The target is a PaaI family thioesterase from Candidatus Aeolococcaceae.

Target sequence: MSDPIGTTIDEAELDLLAGSEFLRLLGCHFDEAGPTRMTGWLEVGPQHHQPFGLLHGGVLASVVETFASVGAWLAVRDSGRSAVGVANSTDFLRSTSSGRLDVVAAAVFQGRSQQLWDVTITRSTDGRDVARGRVRLQNIDSR

Starting nanobody, numbered sequentially along the chain: DVQLVESGGGLVQPGGSLRLSCAASESISPGAAMAWYRQGPGEQRELVAVIFGSDITVYADSVKGRFTISRDNAKNMVYLLMSNLRPEDTAVYYCNRLWGDPWGQGTQVTVSS

Predicted starting complex, target first:
């Protein structure tokens, strides 16, 4: 960014948590939230479906990104920094169309410049993996 | 599914205090991230405070140091303690899960001399 926003970006933390129409559509619920671990869940509904009625793989990748991003931000917020996702590799392991999915995200590596987070999404009914992802994030100054 | 009922609003002078309460109709997960929002006249609803299941709290800059979000999971309650109130804090206040819907009726806070 070449245009300085000035020093008024303290609201940037709350802007992340205020969400967006996309994040509200996604519908993630957070249980545990901390600098090295995030847990939560979502309920799969029609808003998440691809045209033929199965859960859209992009939803799973978005859930992976969301949990990793919030956790990574919690890890660096006290130092006046934020975290920006720079890679997301999510494997889609099982299809589903409805029901609760449980999410666990855990930090794998948290360096000065970058973080690596693993995220696993499972079906609540049988505990089987629906998706597994890894997100690399770049720590940046929030200003 | 879960219904949230806000209460505790009212008319208060600048510099005063109020405590808002949010009662849930069903047990909310102890870890659920909960939030207070507000909407002033003719404005969009805005996030004011968040409490995560780990009790990490985050506040809007306009209320930081004056407002405190807290929860009592045994009672299915979330609170917003508002101190040193200013006229610009006048709004309808809502509680919800972070990024949740639907919305309750809210509770009106009016700060006026």
């Amino acid at each position: 960014m070449s245009d300085p926003i000035g020093t008024t970006i303290d609201e940037a933390e709350l802007d992340l948590l205020a969400g967006s129409e996309f994040l509200r559509l996604l519908g993630c619920h957070f249980d545990e939230a901390g600098p090295t671990r995030m847990t939560g869940w979502l309920e799969v509904g029609p808003q998440h479906h691809q045209p033929f009625g199965l859960l859209h793989g992009g939803v799973l990748a978005s859930v992976v990104e969301t949990f990793a991003s919030v956790g990574a931000w919690l890890a660096v917020r006290d130092s006046g920094r934020s975290a920006v996702g720079v890679a997301n590799s999510t494997d889609f392991l099982r299809s589903t169309s409805s029901g609760r999915l449980d999410v666990v995200a855990a930090a794998v590596f948290q360096g000065r410049s970058q973080q690596l987070w693993d995220v696993t999404i499972t079906r609540s009914t049988d505990g089987r993996d629906v998706a597994r992802g890894r997100v690399r994030l770049q720590n940046i100054d929030s200003r | 599914d879960v219904q949230l009922v806000e209460s505790g609003g009212g008319l208060v002078q600048p510099g005063g205090s109020l405590r808002l309460s949010c009662a849930a109709s069903e047990s909310i997960s102890p870890g659920a991230a909960m939030a207070w929002y507000r909407q002033g006249p003719g404005e969009q609803r805005e996030l004011v405070a968040v409490i995560f299941g780990s009790d990490i709290t985050v506040y809007a800059d306009s209320v930081k140091g004056r407002f405190t979000i807290s929860r009592d999971n045994a009672k299915n309650m979330v609170y917003l303690l508002m101190s040193n109130l200013r006229p610009e804090d006048t709004a309808v206040y809502y509680c919800n899960r972070l990024w949740g819907d639907p919305w309750g009726q809210g509770t009106q806070v009016t700060v006026s001399s």

All structures and binding outcomes here are computed predictions, not measurements.

The first variant swaps G to D at position 53 and V to P at position 58, both in the binder's CDR2. G53 only grazes target D31, while V58 rests against target L17 and W73. Predicted affinity falls sharply, and the starting design remains the template, the best design so far. No reliable binding pose emerges. An acid near target D31 or a proline distorting the backbone could be responsible.

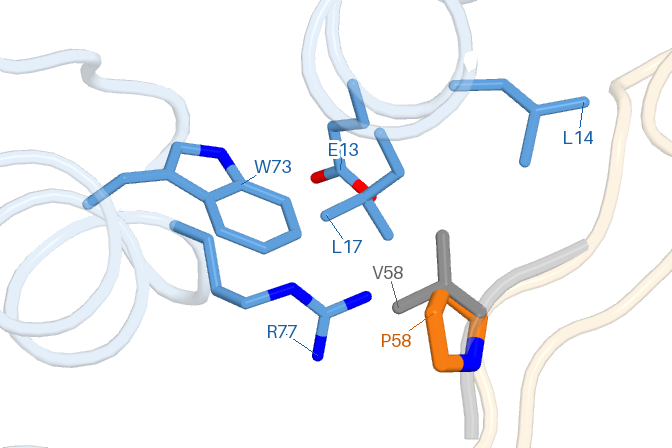
V to P at position 58, overlaid on the template's pose, with the old side chain gray, the new one orange, and target residues including L14, L17 and W73 blue. These views use one predicted model apiece and draw its polar contacts as dashes; the discussion ignores those that don't recur across predictions.

Next come S to T at position 54 and V to H at position 58. S54 hydrogen-bonds to the backbone of target A33, and V58 lies on target L17 and W73. This variant ranks far worse and cannot be placed with confidence. Both replacements of V58 accompany a large loss, which suggests that valine suits this hydrophobic spot, though neither is tested alone.

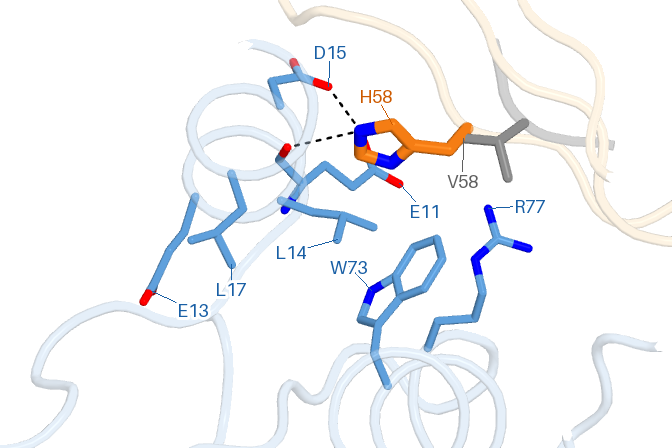
V to H at position 58, with target L14, L17 and W73.

In CDR3, the swap is R to F at position 97. The arginine lies against target H29 and hydrogen-bonds to it. Predicted affinity rises, and F97 enters the template. The phenylalanine keeps the contact without the hydrogen bond, and binder F52 now meets target W73. An aromatic ring may suit the histidine better than a flexible, charged chain does.

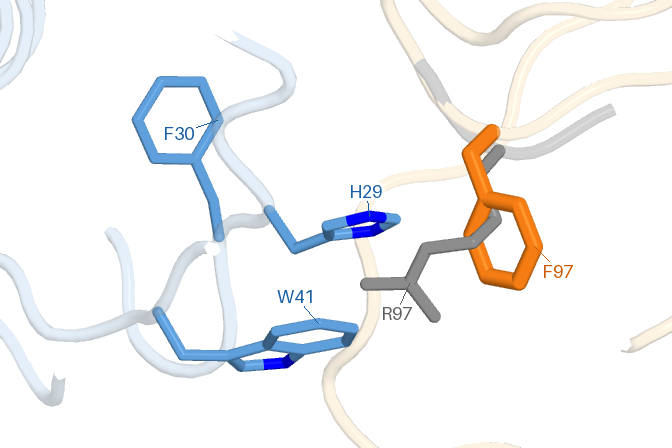
R to F at position 97, with target H29, F30 and W41.

Further along CDR3, a variant combines G to S at position 100 with D to G at position 101. G100 just brushes target R24, and D101 has no lasting contact. The pair is computed to be favorable, and both swaps are kept. S100 fits against target G27 and H29 and hydrogen-bonds to the backbone of C28, while the backbone of G101 bonds to target R24. Binder W99 also gains target V70, and binder W103 gains R24. The loop seems better seated, although this comparison cannot divide the credit.

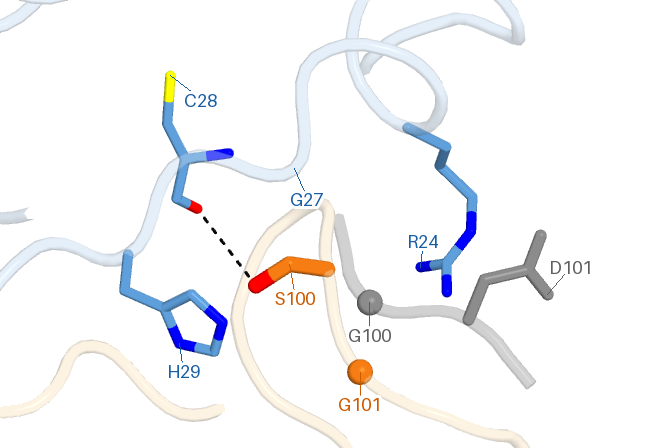
G to S at position 100 and D to G at position 101, with target R24, G27, C28 and H29.

The next swaps are G to I at position 31, in CDR1, and L to Y at position 98. G31 lightly touches target F30 and D31, and L98 leans on target F30. Predicted affinity decreases greatly, so the template stands. There is no trustworthy pose to inspect, but both swaps add bulk, and either might crowd the interface.

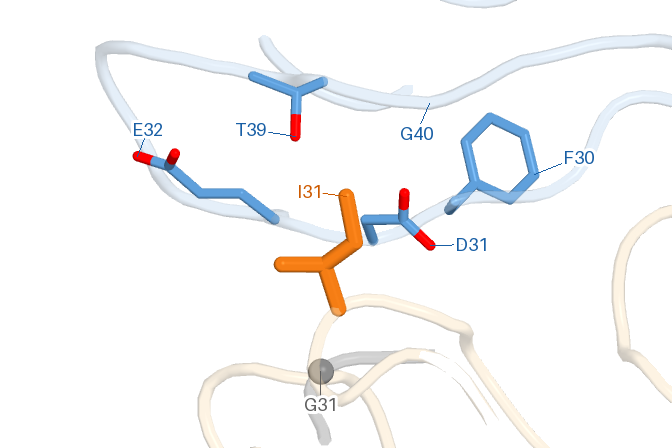
G to I at position 31, overlaid on the template's pose, with target F30, D31 and E32.

Now take A to Q at position 33 with T to I at position 57. Binder A33 contacts target F30, with a hydrogen bond between their backbones, and T57 skims target R77. The variant ranks worse and is set aside. Q33 bonds to the backbones of target C28 and F30, I57 remains peripheral, and binder L98 shifts from target F30 to L17. These contacts do not clearly explain the loss, but they show that a new hydrogen bond need not improve a design.

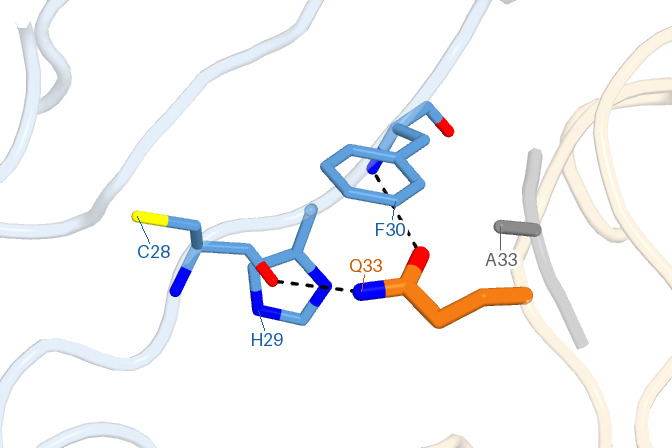
A to Q at position 33, with target C28, H29 and F30.

Back in CDR2, F to I at position 52 comes with S to E at position 54. F52 touches target L17, A33 and W73, and S54 bonds to the backbone of target A33. Predicted affinity increases, and the template takes both swaps. I52 keeps only W73, and E54 has no stable partner. Meanwhile, the backbone bond from binder A33 to target F30 gives way to one from binder G31 to target D31. Binder L98 moves from target F30 to L17, and the backbone of S100 bonds to target R24. Since the swapped residues lose contacts, the gain may come from this wider resettling.

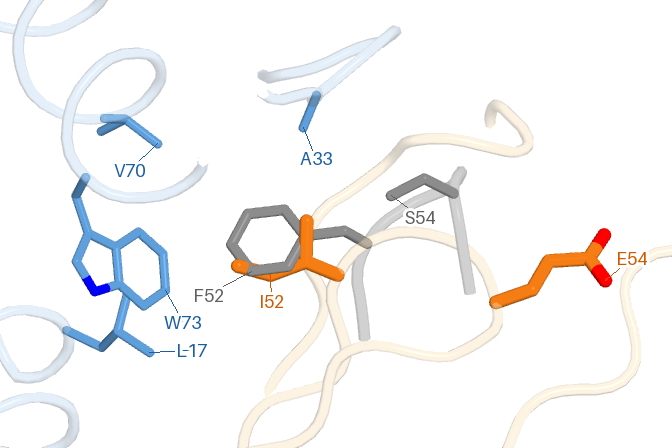
F to I at position 52 and S to E at position 54, with target L17, A33, V70 and W73.

A single swap follows, I to E at position 52, where the isoleucine sits against target W73. It is computed to be strongly unfavorable, yields no dependable pose, and is dropped. The likely reason is that a carboxylate pays heavily to shed water beside a hydrophobic surface, which phenylalanine and isoleucine can both cover at little cost.

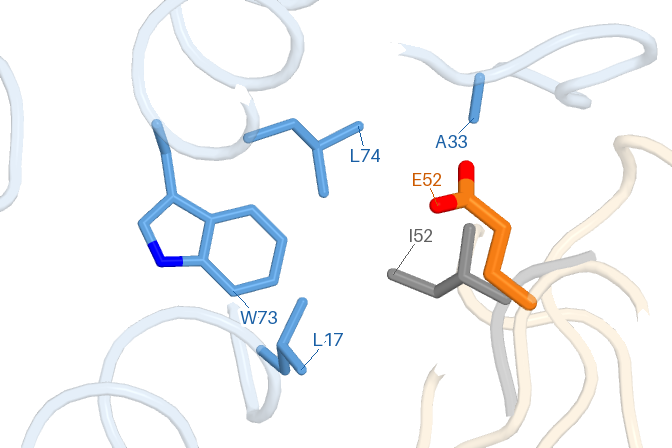
I to E at position 52, overlaid on the template's pose, with target L17, A33, W73 and L74.

Another variant pairs G to M at position 31 with G to F at position 101. Both glycines hydrogen-bond through their backbones, G31 to target D31 and G101 to target R24. Predicted affinity falls steeply, and both glycines stay. M31 lies on target E32 and bonds to the backbone of target A33 instead. F101 touches R24, but neither it nor S100 bonds to that arginine, and binder W99 loses its packing against target L17. Either new side chain could be displacing its loop.

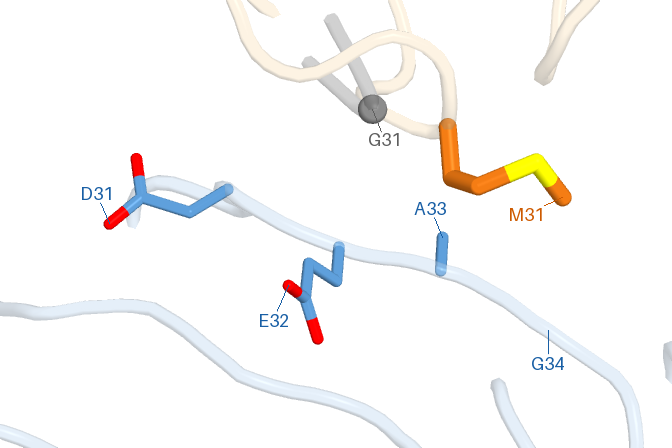
G to M at position 31, with target D31, E32 and A33.

Consider L to W at position 98 alone. The leucine rests on target L17. This variant ranks far worse than the template. W98 reaches target L17, F30 and V70 and bonds to the backbone of L17, yet binder S29 loses its bond to target D31, L47 leaves target L14, and I52 leaves target W73. The large ring probably acts as a wedge, gaining local contact at the expense of the wider fit.

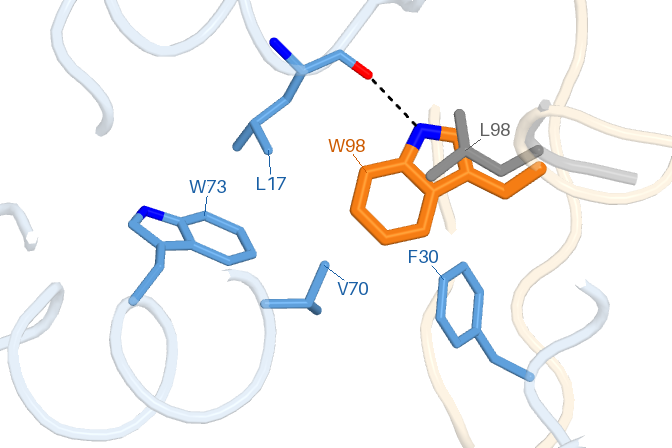
L to W at position 98, with target L17, F30, V70 and W73.

I to V at position 56 is then combined with L to Y at position 98. I56 has only glancing contact with target L74 and R77, while L98 lies on target L17. A large decrease in predicted affinity follows, with no convincing pose, and neither swap is kept. The valine cannot be cleared, but every variant with an aromatic residue at 98 fares badly, which points to limited room there.

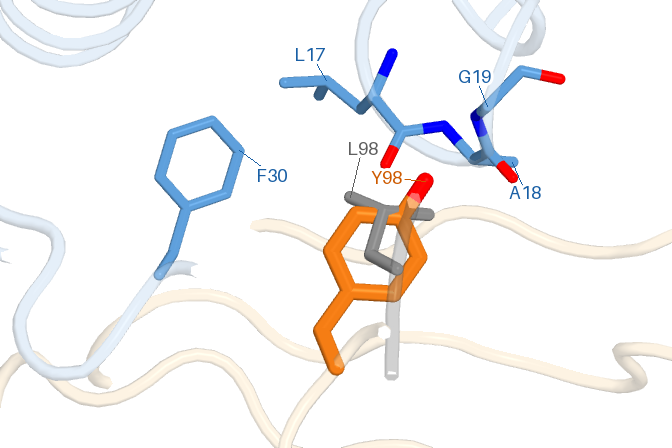
L to Y at position 98, with target L17, A18, G19 and F30.

The swap Y to L at position 59 changes a residue that scarcely reaches target D10 and L14. Predicted affinity is essentially unchanged, and the template keeps its tyrosine. L59 only brushes L14, so this side chain probably contributes little to the interface.

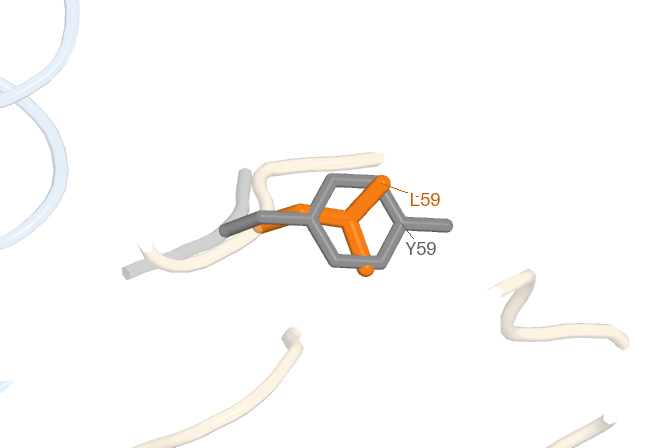
Y to L at position 59, with no target residue near enough to draw.

The next variant carries G to K at position 31 and F to W at position 97. G31 shares a backbone hydrogen bond with target D31, and F97 lies against target H29. Together the swaps are computed to be highly unfavorable and are discarded. W97 still meets H29, whereas K31 touches target E32 and loses the backbone bond. Binder L47 and V58 also lose target L14 and E13, respectively. A lysine looks complementary to target D31 and E32, but close backbone approach may matter more than charge here. The tryptophan's share is unknown.

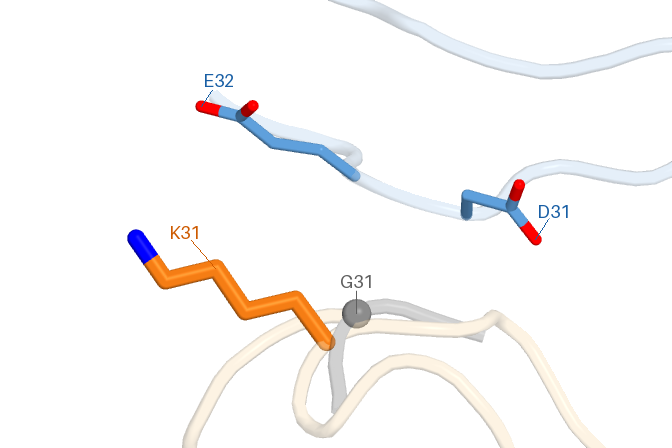
G to K at position 31, with target D31 and E32.

S to G at position 100 restores a starting residue. The serine contacts target G27 and H29, bonds to the backbone of C28, and uses its own backbone to bond to R24. Predicted affinity decreases, so S100 stays. G100 merely grazes R24, binder G101 loses its bond to that arginine, and binder W99 no longer packs against target L17 or V70. This isolated swap suggests that the serine holds its neighbors in place as well as making its own contacts.

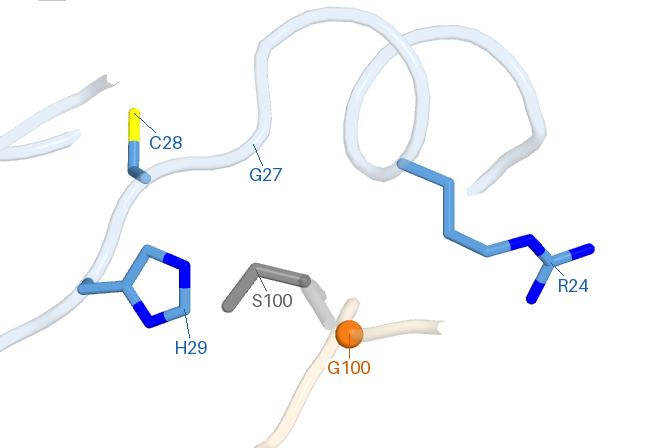
S to G at position 100, with target R24, G27, C28 and H29.

Two threonines come next, S to T at position 29 and I to T at position 52. S29 touches and hydrogen-bonds to target D31, and I52 contacts target W73. The variant ranks much worse, its pose is uncertain, and the template is unchanged. A polar residue at 52 is a plausible cause, in line with the glutamate result, though T29 may contribute.

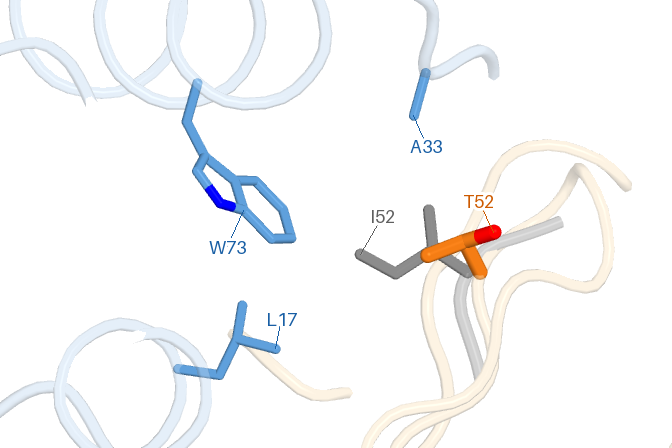
I to T at position 52, overlaid on the template's pose, with target L17, A33 and W73.

S to G at position 100 and G to D at position 101 together restore the starting pair. In the template both backbones bond to target R24, and S100 also engages target G27, C28 and H29. Predicted affinity falls, and the reversal is not adopted. G100 hardly reaches R24, D101 finds no steady partner, and binder W99 loses packing with target L17, G19 and V70. The loss resembles that from changing position 100 alone, so a separate benefit of G101 is not established.

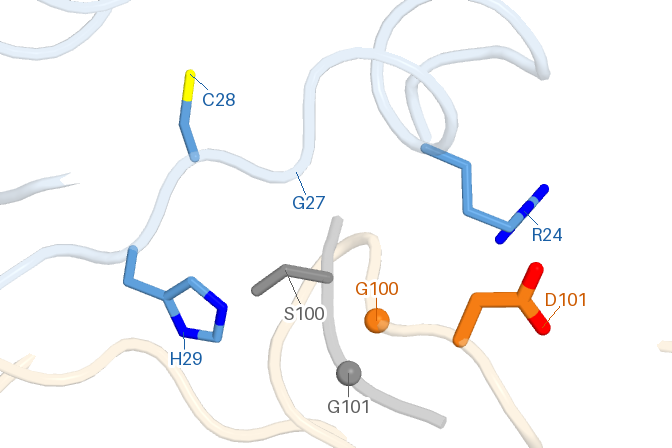
S to G at position 100 and G to D at position 101, with target R24, G27, C28 and H29.

G to N at position 31 alters only the glycine whose backbone pairs with that of target D31. Predicted affinity decreases sharply, and G31 is retained. N31 makes only faint contact with target F30, D31 and E32. Binder A33 regains its backbone bond to target F30, but I52 loses target W73 and S100 loses its bond to target C28. Together with the isoleucine, methionine and lysine variants, this suggests that the site needs glycine's small size or backbone freedom.

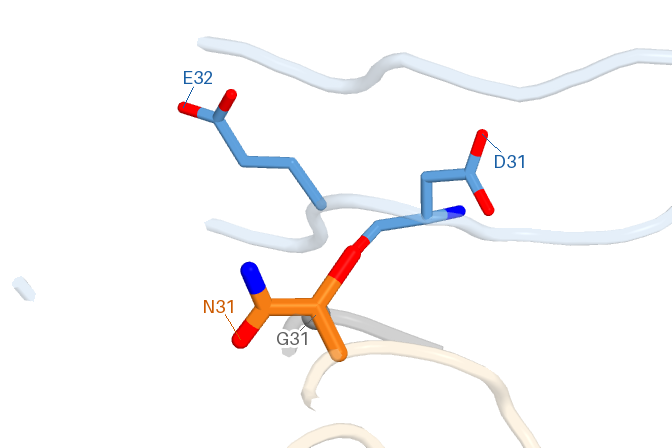
G to N at position 31, with target D31 and E32.

S to P at position 29 is paired with S to Y at position 100. S29 hydrogen-bonds to target D31, while S100 bonds to target R24 and C28 and touches G27 and H29. The combination ranks far worse. P29 still touches D31 and Y100 still touches H29, but their hydrogen bonds are gone. Binder F97 also loses target H29, W99 loses target V70, and G101 loses its bond to R24. The tyrosine may crowd CDR3, although the proline could share the blame.

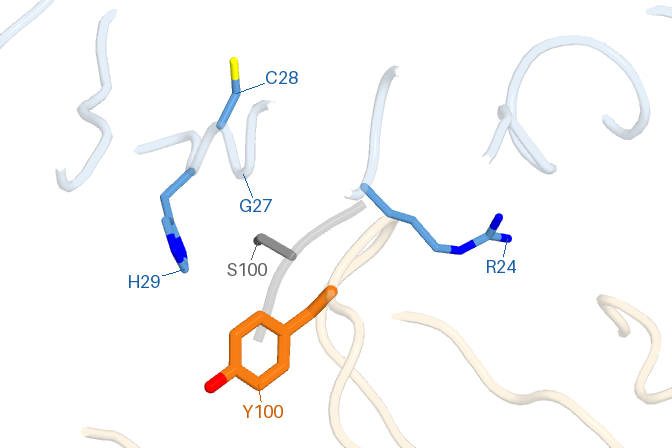
S to Y at position 100, with target R24, G27, C28 and H29.

The best design overall carries R to F at position 97, G to S at position 100, D to G at position 101, F to I at position 52 and S to E at position 54. It ranks far better than the start, and its interface is predicted with confidence.

Final sequence: DVQLVESGGGLVQPGGSLRLSCAASESISPGAAMAWYRQGPGEQRELVAVIIGEDITVYADSVKGRFTISRDNAKNMVYLLMSNLRPEDTAVYYCNFLWSGPWGQGTQVTVSS

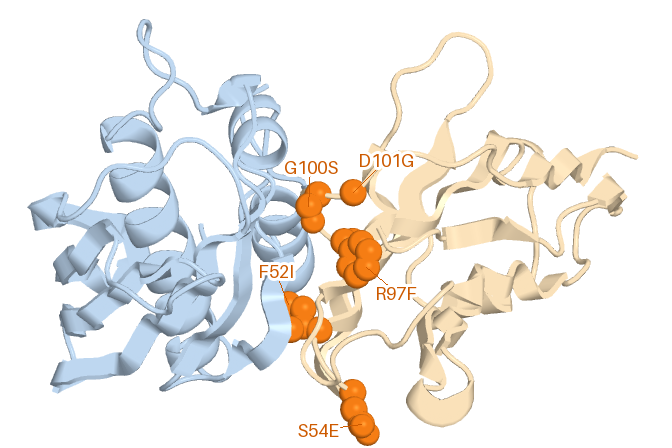
The final complex, with the target pale blue, the binder pale orange, and side chains that differ from the start as orange spheres.

For this target, the predictions favor a binder that covers the hydrophobic surface around target L17 with aliphatic side chains, here L47, V50, V58 and L98. Binder W99 supplies the large anchor, bonding to the backbone of target L17 and reaching G19, L23, F30, T66 and V70. A hydrophobic residue at 52 suits target W73, and phenylalanine at 97 suits target H29.

Around that core, the predictions favor small residues that allow close hydrogen bonding: S29 and especially G31 against target D31, and S100 against target R24 and C28, with G101 alongside. In the framework, W103 rests on target R24 and K64 forms a salt bridge with target D10, though neither is varied.

The clearest things to avoid are a side chain at 31, an aromatic ring at 98, a charged or polar residue at 52, and loss of the serine at 100. Proline or histidine at 58 is also suspect, on evidence from paired swaps only. Extra contacts from a bulkier residue are not expected to raise affinity when they disturb the fit elsewhere.